# Substitutions in an antibody Fv against Cas2

Target, the CRISPR-associated endoribonuclease Cas2 from Pyrodictiaceae: MIVIVAYDISDDYKRDRAAKLLLSMGFQRIQRSLYAARGGREKARQVAAALKRIIDPVTDRVDIILVHDHTWETRIVIGEGANIPGAKPKPGVTLA

Starting Fv, heavy (HC) and light (LC) variable domains: VH: EVQLQESGPSLVKPSQTLSLTCSVTGDSISDYDFNWIRKFPGNKLEYMGYILFPGNKLYSPSLKSRISITRDTSKNQHYLQLNSVTSEDTATYYCASRVKKNGERKYYWGQGTTLTVSS VL: DIVMTQSHKFMSTSVGHRVSITCKASQDVERSLAWYQQKPGQSPKLLIYWGSRRHTGVPDRFTGSGSGTDFTLTISNVQSEDLADYFCQQRYGGTDTFGGGTKLEIK

The site is largely helical. It runs from Asp11 to Met25 and also takes in Arg29, Arg32, Ala50, Arg53 and Ile54, mixing many basic side chains with a few acidic and hydrophobic ones. Numbering is sequential along each chain, with no antibody scheme. Binder residues carry HC or LC, and unprefixed residues are the target's.

All structures and effects on binding here are computed, not measured. Each variant is built on, and compared with, the best design so far, called the incumbent.

## 1. HC 52 and HC 105

HC leucine 52 to aspartate, with HC arginine 105 to isoleucine, is predicted to bind far worse. In CDR-H2, HC Asp52 hydrogen-bonds to Ser24 but gives up the leucine's packing on Lys20 and Leu21. In CDR-H3, HC Ile105 only grazes Tyr13, where the arginine formed salt bridges with Asp11 and Asp12. Either loss could be responsible.

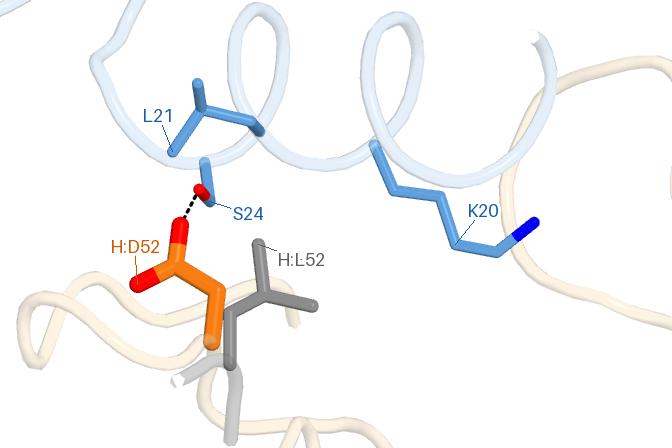
HC leucine 52 to aspartate beside Lys20, Leu21 and Ser24, with the old side chain gray, the new one orange and target residues blue. The close-ups each come from a single predicted structure, whose polar contacts are dashed; the text counts only contacts that most of the models share.

## 2. HC 56 and HC 99

Predicted affinity falls with HC asparagine 56 to valine and HC valine 99 to threonine. HC Val56 packs on Leu21, where the asparagine lay loosely near Leu21, Ser24 and Met25. HC 99 hardly reaches Tyr13 in either form. These contacts do not explain the decline.

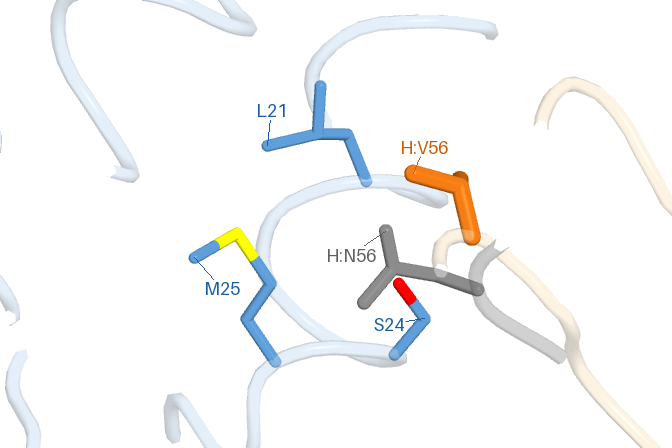
HC asparagine 56 to valine near Leu21, Ser24 and Met25.

## 3. HC 33 and LC 53

Changing HC aspartate 33 to glutamine and LC arginine 53 to lysine is predicted to impair binding greatly. The variant cannot be placed reliably, so its contacts are unknown. HC Asp33, in CDR-H1, pairs with Arg17, whereas LC Arg53 only brushes Asp12. Neutralizing the aspartate is therefore the likelier, though unproven, cause.

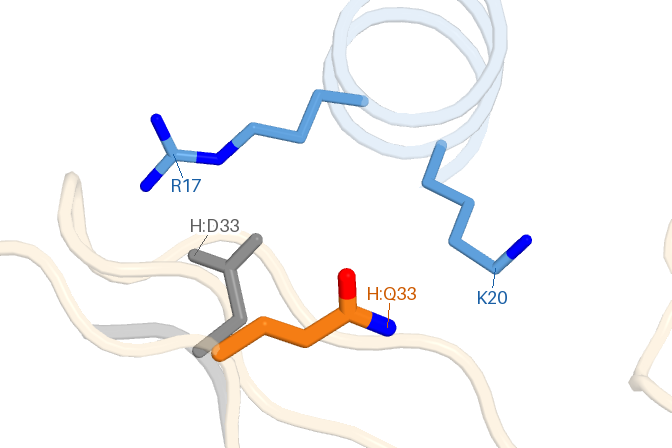
HC aspartate 33 to glutamine near Arg17 and Lys20, with the variant overlaid on the incumbent's pose.

## 4. HC 50 and HC 53

With HC tyrosine 50 to glutamate and HC phenylalanine 53 to aspartate, predicted affinity is lower. Both acids find partners: HC Glu50 pairs with Lys20, and HC Asp53 with Arg17 and Arg53. However, the tyrosine's hydrogen bond to the Lys20 backbone goes, as does the phenylalanine's packing on Arg17, Arg53 and Ile54. HC Asp31 also lets go of Arg17 and Arg53. The new salt bridges apparently cannot make up for this.

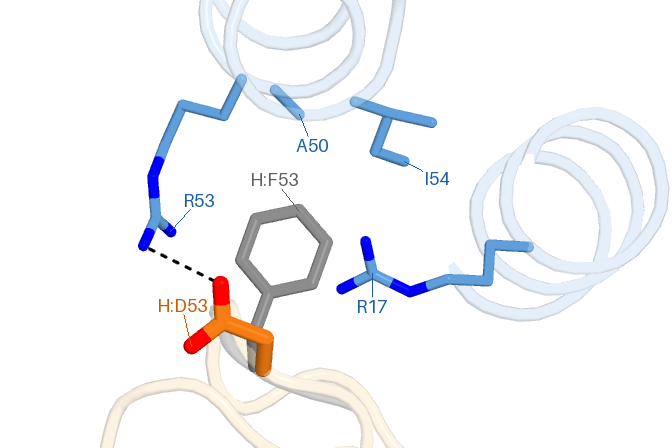
HC phenylalanine 53 to aspartate among Arg17, Ala50, Arg53 and Ile54.

## 5. HC 100 and LC 30

HC lysine 100 to aspartate, together with LC glutamate 30 to tryptophan, is predicted to bind better and becomes the incumbent. In CDR-L1, LC Trp30 trades a salt bridge with Arg32 for packing on both Arg15 and Arg32. HC Asp100 keeps its packing on Tyr13 but now faces Asp11 with a like charge instead of a salt bridge.

Nearby, HC Arg98 gains a backbone hydrogen bond to Tyr13, HC Arg105 packs on Tyr13, and LC Tyr49 on Asp12. Broad aromatic rings suit arginine side chains, so the tryptophan plausibly helps, but neither substitution is tested alone.

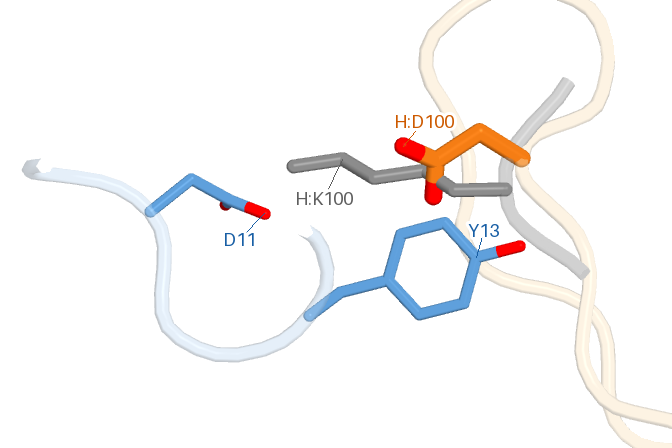
HC lysine 100 to aspartate beside Asp11 and Tyr13.

## 6. HC 53 and LC 28

Predicted affinity falls sharply with HC phenylalanine 53 to leucine and LC aspartate 28 to histidine. The smaller leucine scarcely reaches Arg17 and Arg53 and leaves Ile54. LC His28 loses the aspartate's salt bridge with Arg32 and its packing on Ala82. HC Asp31 again releases its arginines, and LC Trp30 slips off Arg15, suggesting that both ends of the interface loosen.

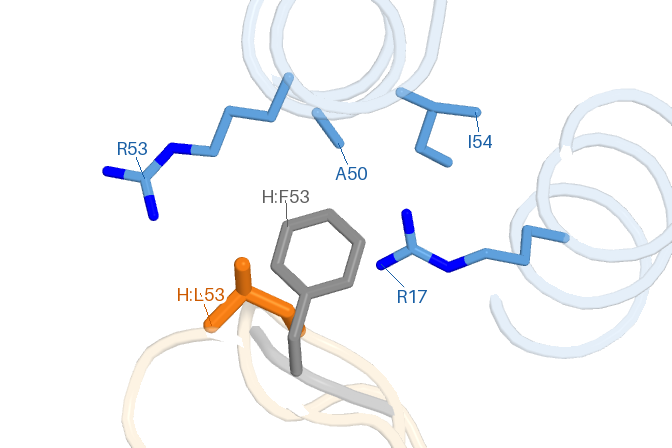
HC phenylalanine 53 to leucine among Arg17, Ala50, Arg53 and Ile54.

## 7. HC 52 and LC 27

HC leucine 52 to isoleucine and LC glutamine 27 to leucine leave predicted affinity about the same, and the incumbent stays. HC Ile52 preserves the packing on Lys20 and Leu21 and adds Arg17. LC Leu27 keeps Pro85 but loses Asn83. An aliphatic side chain of the same size seems tolerated at HC 52, although the extra packing brings no net gain.

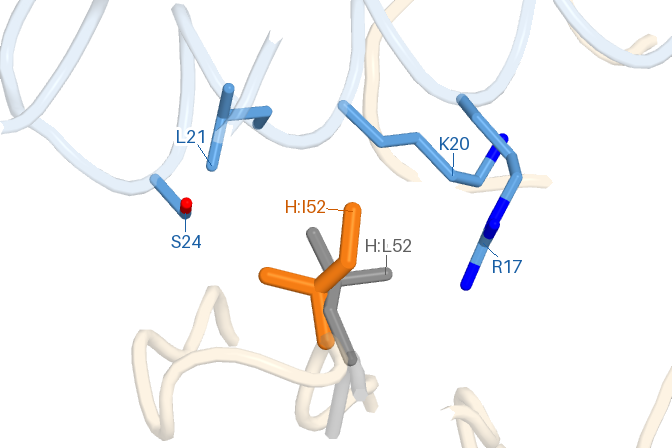
HC leucine 52 to isoleucine beside Arg17, Lys20, Leu21 and Ser24.

## 8. HC 54 and HC 100

Predicted affinity rises with HC proline 54 to asparagine and HC aspartate 100 to glutamate, and both are carried forward. Direct contacts change little. HC Asn54 lies loosely by Leu21, Ala50 and Arg53, while HC Glu100 still packs on Tyr13 near Asp11. The gains are next door, where HC Phe53 reaches Ala50 and HC Asn56 hydrogen-bonds to Ser24. Removing the rigid proline may let CDR-H2 settle, though the glutamate could also contribute.

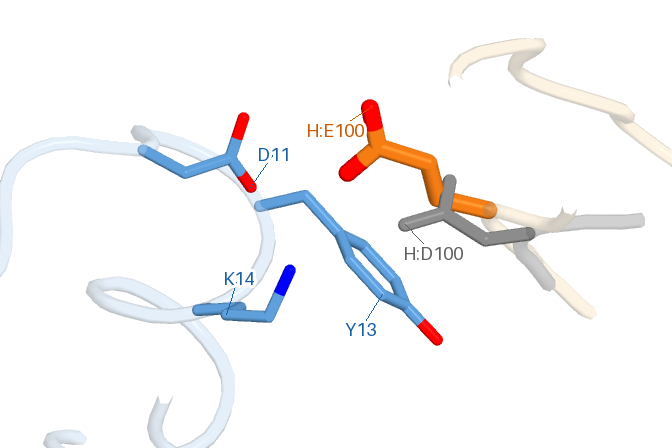
HC aspartate 100 to glutamate beside Asp11, Tyr13 and Lys14.

## 9. HC 53 and LC 92

The variant with HC phenylalanine 53 to leucine and LC tyrosine 92 to aspartate is predicted to bind much worse. The leucine holds Arg53 and Ile54 but loses Arg17 and Ala50. In CDR-L3, LC Asp92 forms salt bridges with Arg29 and Arg32, replacing the tyrosine's packing on them and its backbone hydrogen bond to Arg29. HC Tyr50 loses its hydrogen bond too. As in variant 4, charge pairs seem a poor exchange for aromatic packing.

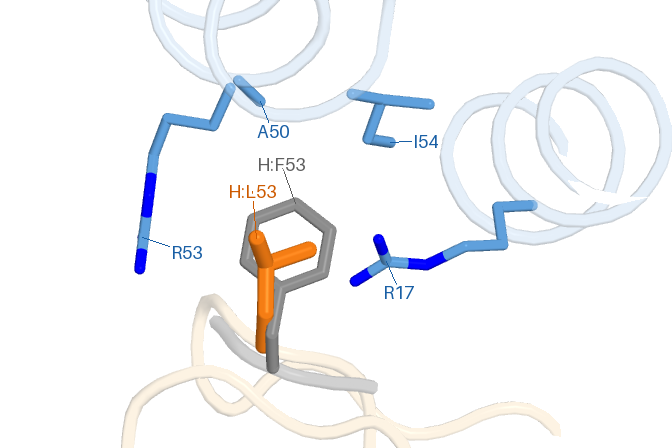
HC phenylalanine 53 to leucine, shown with Arg17, Ala50, Arg53 and Ile54.

## 10. HC 33 and HC 54

HC aspartate 33 to glutamate, with HC asparagine 54 to aspartate, gives far lower predicted affinity. Despite keeping the charge, the longer HC Glu33 loses the salt bridge with Arg17, which suggests that reach matters here. HC Asp54 stays peripheral, while HC Asn56 loses its bond to Ser24 and LC Tyr92 its packing on Arg32.

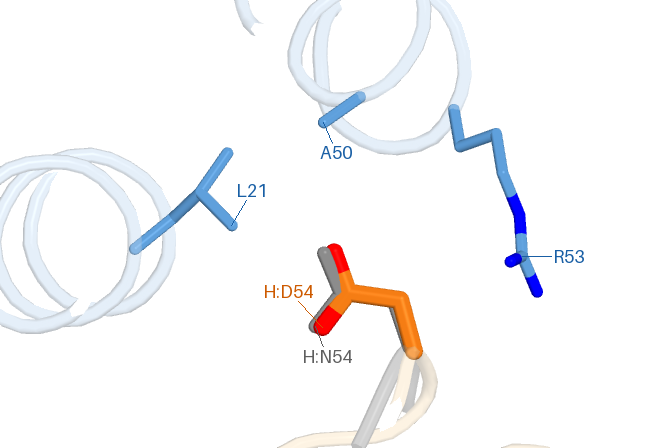
HC asparagine 54 to aspartate near Leu21, Ala50 and Arg53.

## 11. HC 33 and LC 92

Combining HC aspartate 33 to tyrosine with LC tyrosine 92 to glutamine is predicted to impair binding severely. No trustworthy arrangement of the complex emerges, so any explanation is tentative. The variant removes both the acid that pairs with Arg17 and the ring that lies against Arg29 and Arg32.

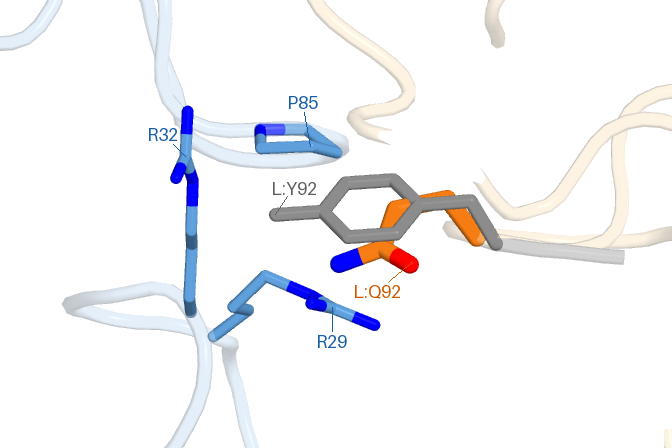
LC tyrosine 92 to glutamine, shown with Arg29, Arg32 and Pro85.

## 12. HC 50 and HC 100

HC tyrosine 50 to glutamate and HC glutamate 100 to asparagine are together predicted to bind worse. HC Asn100 keeps Tyr13 and removes the like charge beside Asp11. HC Glu50 again swaps the hydrogen bond to the Lys20 backbone for a salt bridge, while HC Leu52 loses Leu21 and HC Phe53 loses Ala50. The charges look better matched, so a disturbed CDR-H2 fit may be the cost.

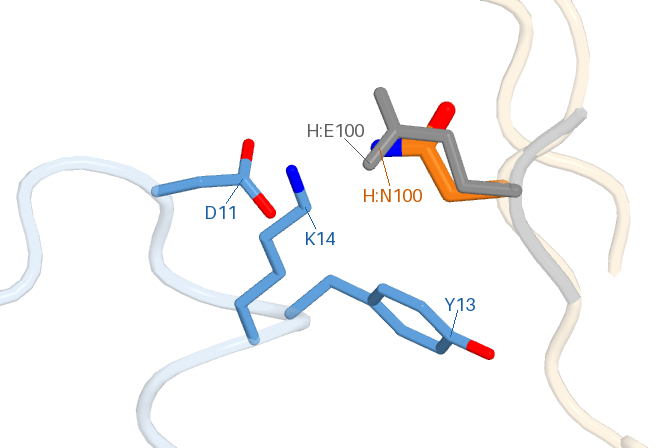
HC glutamate 100 to asparagine beside Asp11, Tyr13 and Lys14.

## 13. HC 52 and HC 100

With HC leucine 52 to tyrosine and HC glutamate 100 to lysine, predicted affinity falls steeply. The tyrosine packs on Arg17, Lys20, Leu21 and Ile54 and hydrogen-bonds to the Arg17 backbone. The lysine restores the Asp11 salt bridge and makes a backbone hydrogen bond to Tyr13. Yet HC Tyr50 and HC Arg98 lose their hydrogen bonds, and HC Phe53 leaves Ala50. The bulky ring may be displacing its neighbors.

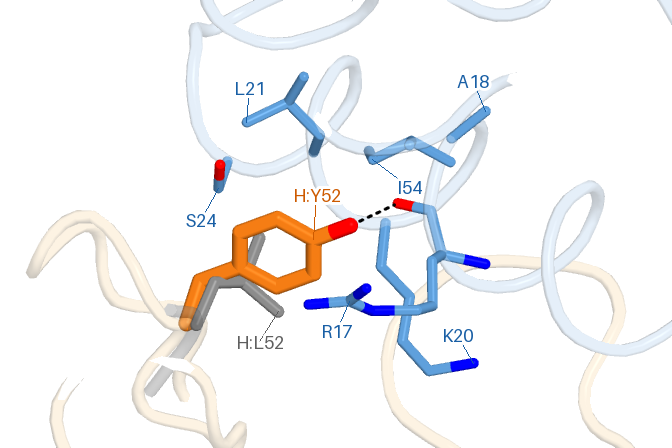
HC leucine 52 to tyrosine among Arg17, Ala18, Lys20, Leu21, Ser24 and Ile54.

## 14. HC 50 and HC 58

HC tyrosine 50 to aspartate plus HC leucine 58 to phenylalanine is predicted to bind far worse. HC Asp50 pairs with Lys20 but loses the bond to its backbone. HC Phe58 packs on Lys20, Leu23 and Ser24, where the leucine made little contact. Across the site, the salt bridges from HC Arg98 to Asp16 and from HC Arg105 to Asp12 break, perhaps because the Fv shifts.

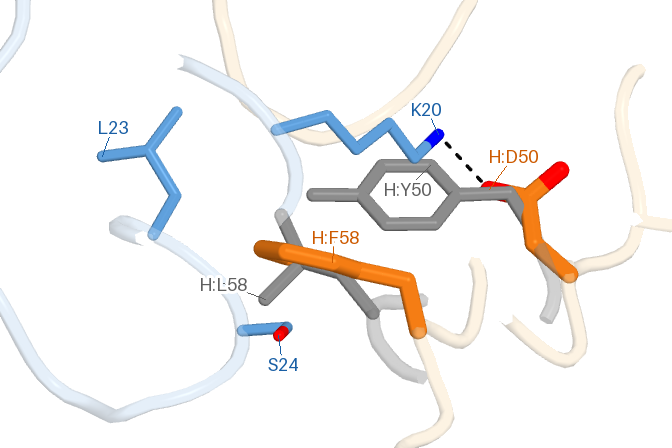
HC leucine 58 to phenylalanine and HC tyrosine 50 to aspartate beside Lys20, Leu23 and Ser24.

## 15. HC 58 and LC 30

Predicted affinity is lower after HC leucine 58 to isoleucine and LC tryptophan 30 to aspartate. HC Ile58 adds packing on Lys20, Leu23 and Ser24. LC Asp30 forms a salt bridge with Arg32, as the original glutamate did, but gives up the ring's packing on Arg15 and Arg32. This supports, without proving, a role for the tryptophan in variant 5.

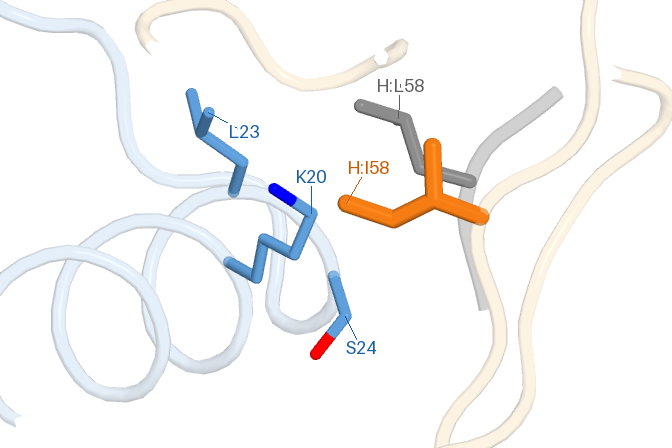
HC leucine 58 to isoleucine beside Lys20, Leu23 and Ser24.

## 16. HC 31 and HC 57

HC aspartate 31 to glutamine, with HC lysine 57 to serine, is predicted to impair binding. The neutral glutamine loses both the salt bridge with Arg53 and the backbone hydrogen bond to Arg17. HC 57 only skims Ser24 before and after, so the CDR-H1 substitution is the likelier cause.

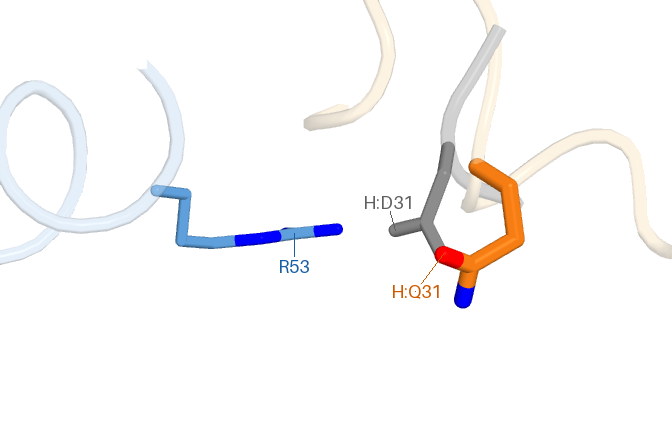
HC aspartate 31 to glutamine near Arg53.

## 17. HC 52 and LC 91

Predicted affinity falls with HC leucine 52 to isoleucine and LC arginine 91 to lysine. The isoleucine keeps Lys20 and Leu21, and LC 91 remains at the fringe of Asp16 and Lys20. Elsewhere, HC Tyr50 loses its hydrogen bond and LC Arg53 its salt bridge with Asp12. Since variant 7 tolerates the isoleucine, the lysine may be acting indirectly.

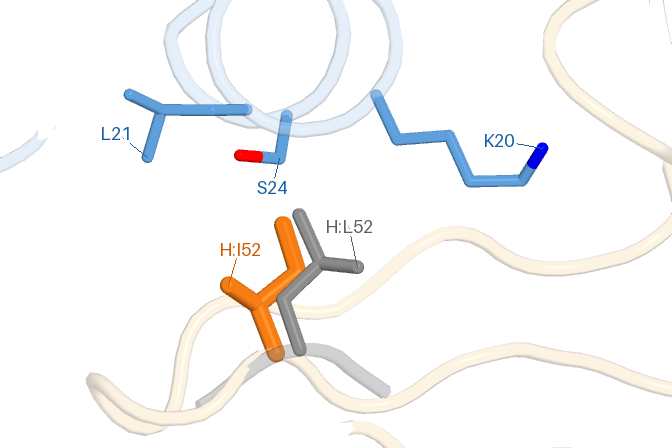
HC leucine 52 to isoleucine beside Lys20, Leu21 and Ser24.

## 18. LC 92 and LC 93

LC tyrosine 92 to leucine and LC glycine 93 to aspartate give much lower predicted affinity. The leucine retains the backbone hydrogen bond and packing at Arg29 but contacts Pro85 instead of Arg32. LC Asp93 finds no firm partner near Leu23 and Arg29. LC Asp28 also loses Arg32 and LC Trp30 loses Arg15, so the tyrosine ring or the flexible glycine may help organize this corner.

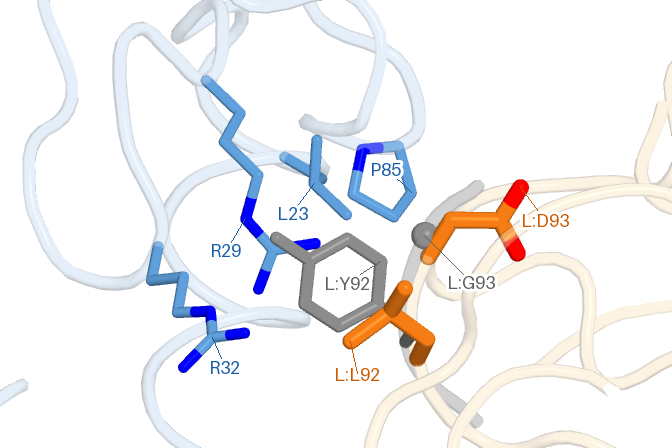
LC tyrosine 92 to leucine and LC glycine 93 to aspartate near Leu23, Arg29, Arg32 and Pro85.

## The resulting design

Variant 8 is the best overall. It carries HC proline 54 to asparagine, HC lysine 100 to glutamate and LC glutamate 30 to tryptophan. Its interface is modelled with confidence, and its predicted affinity is far higher than the starting Fv's.

Its sequence: VH: EVQLQESGPSLVKPSQTLSLTCSVTGDSISDYDFNWIRKFPGNKLEYMGYILFNGNKLYSPSLKSRISITRDTSKNQHYLQLNSVTSEDTATYYCASRVEKNGERKYYWGQGTTLTVSS VL: DIVMTQSHKFMSTSVGHRVSITCKASQDVWRSLAWYQQKPGQSPKLLIYWGSRRHTGVPDRFTGSGSGTDFTLTISNVQSEDLADYFCQQRYGGTDTFGGGTKLEIK

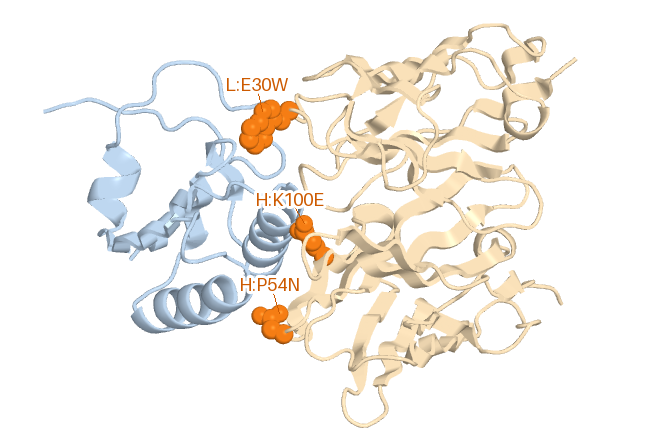
The final complex, with the target pale blue, the binder pale orange and side chains that differ from the start as orange spheres.

## What the predictions favor

Substitutions come in pairs, so single-position preferences are inferences. The predictions favor aromatic rings against the target's basic side chains: HC Tyr50 on Lys20, HC Phe53 on Arg17 and Arg53 beside Ala50 and Ile54, LC Trp30 on Arg15 and Arg32, and LC Tyr92 on Arg29 and Arg32.

Aspartates complement them, with HC Asp31 at Arg53, HC Asp33 at Arg17 and LC Asp28 at Arg32. Arginines at HC 98, HC 105 and LC 53 meet the acidic patch of Asp11, Asp12 and Asp16. HC 52 suits a medium aliphatic side chain against Lys20 and Leu21, and HC Asn56 offers a polar partner to Ser24. The best design also has asparagine at HC 54 and glutamate against Tyr13 at HC 100, despite the nearby Asp11.

The predictions argue against trading those rings for acids or leucine, neutralizing or lengthening the CDR-H1 aspartates, and placing charge or bulk at HC 52. New contacts seem to count for little when they cost established ones.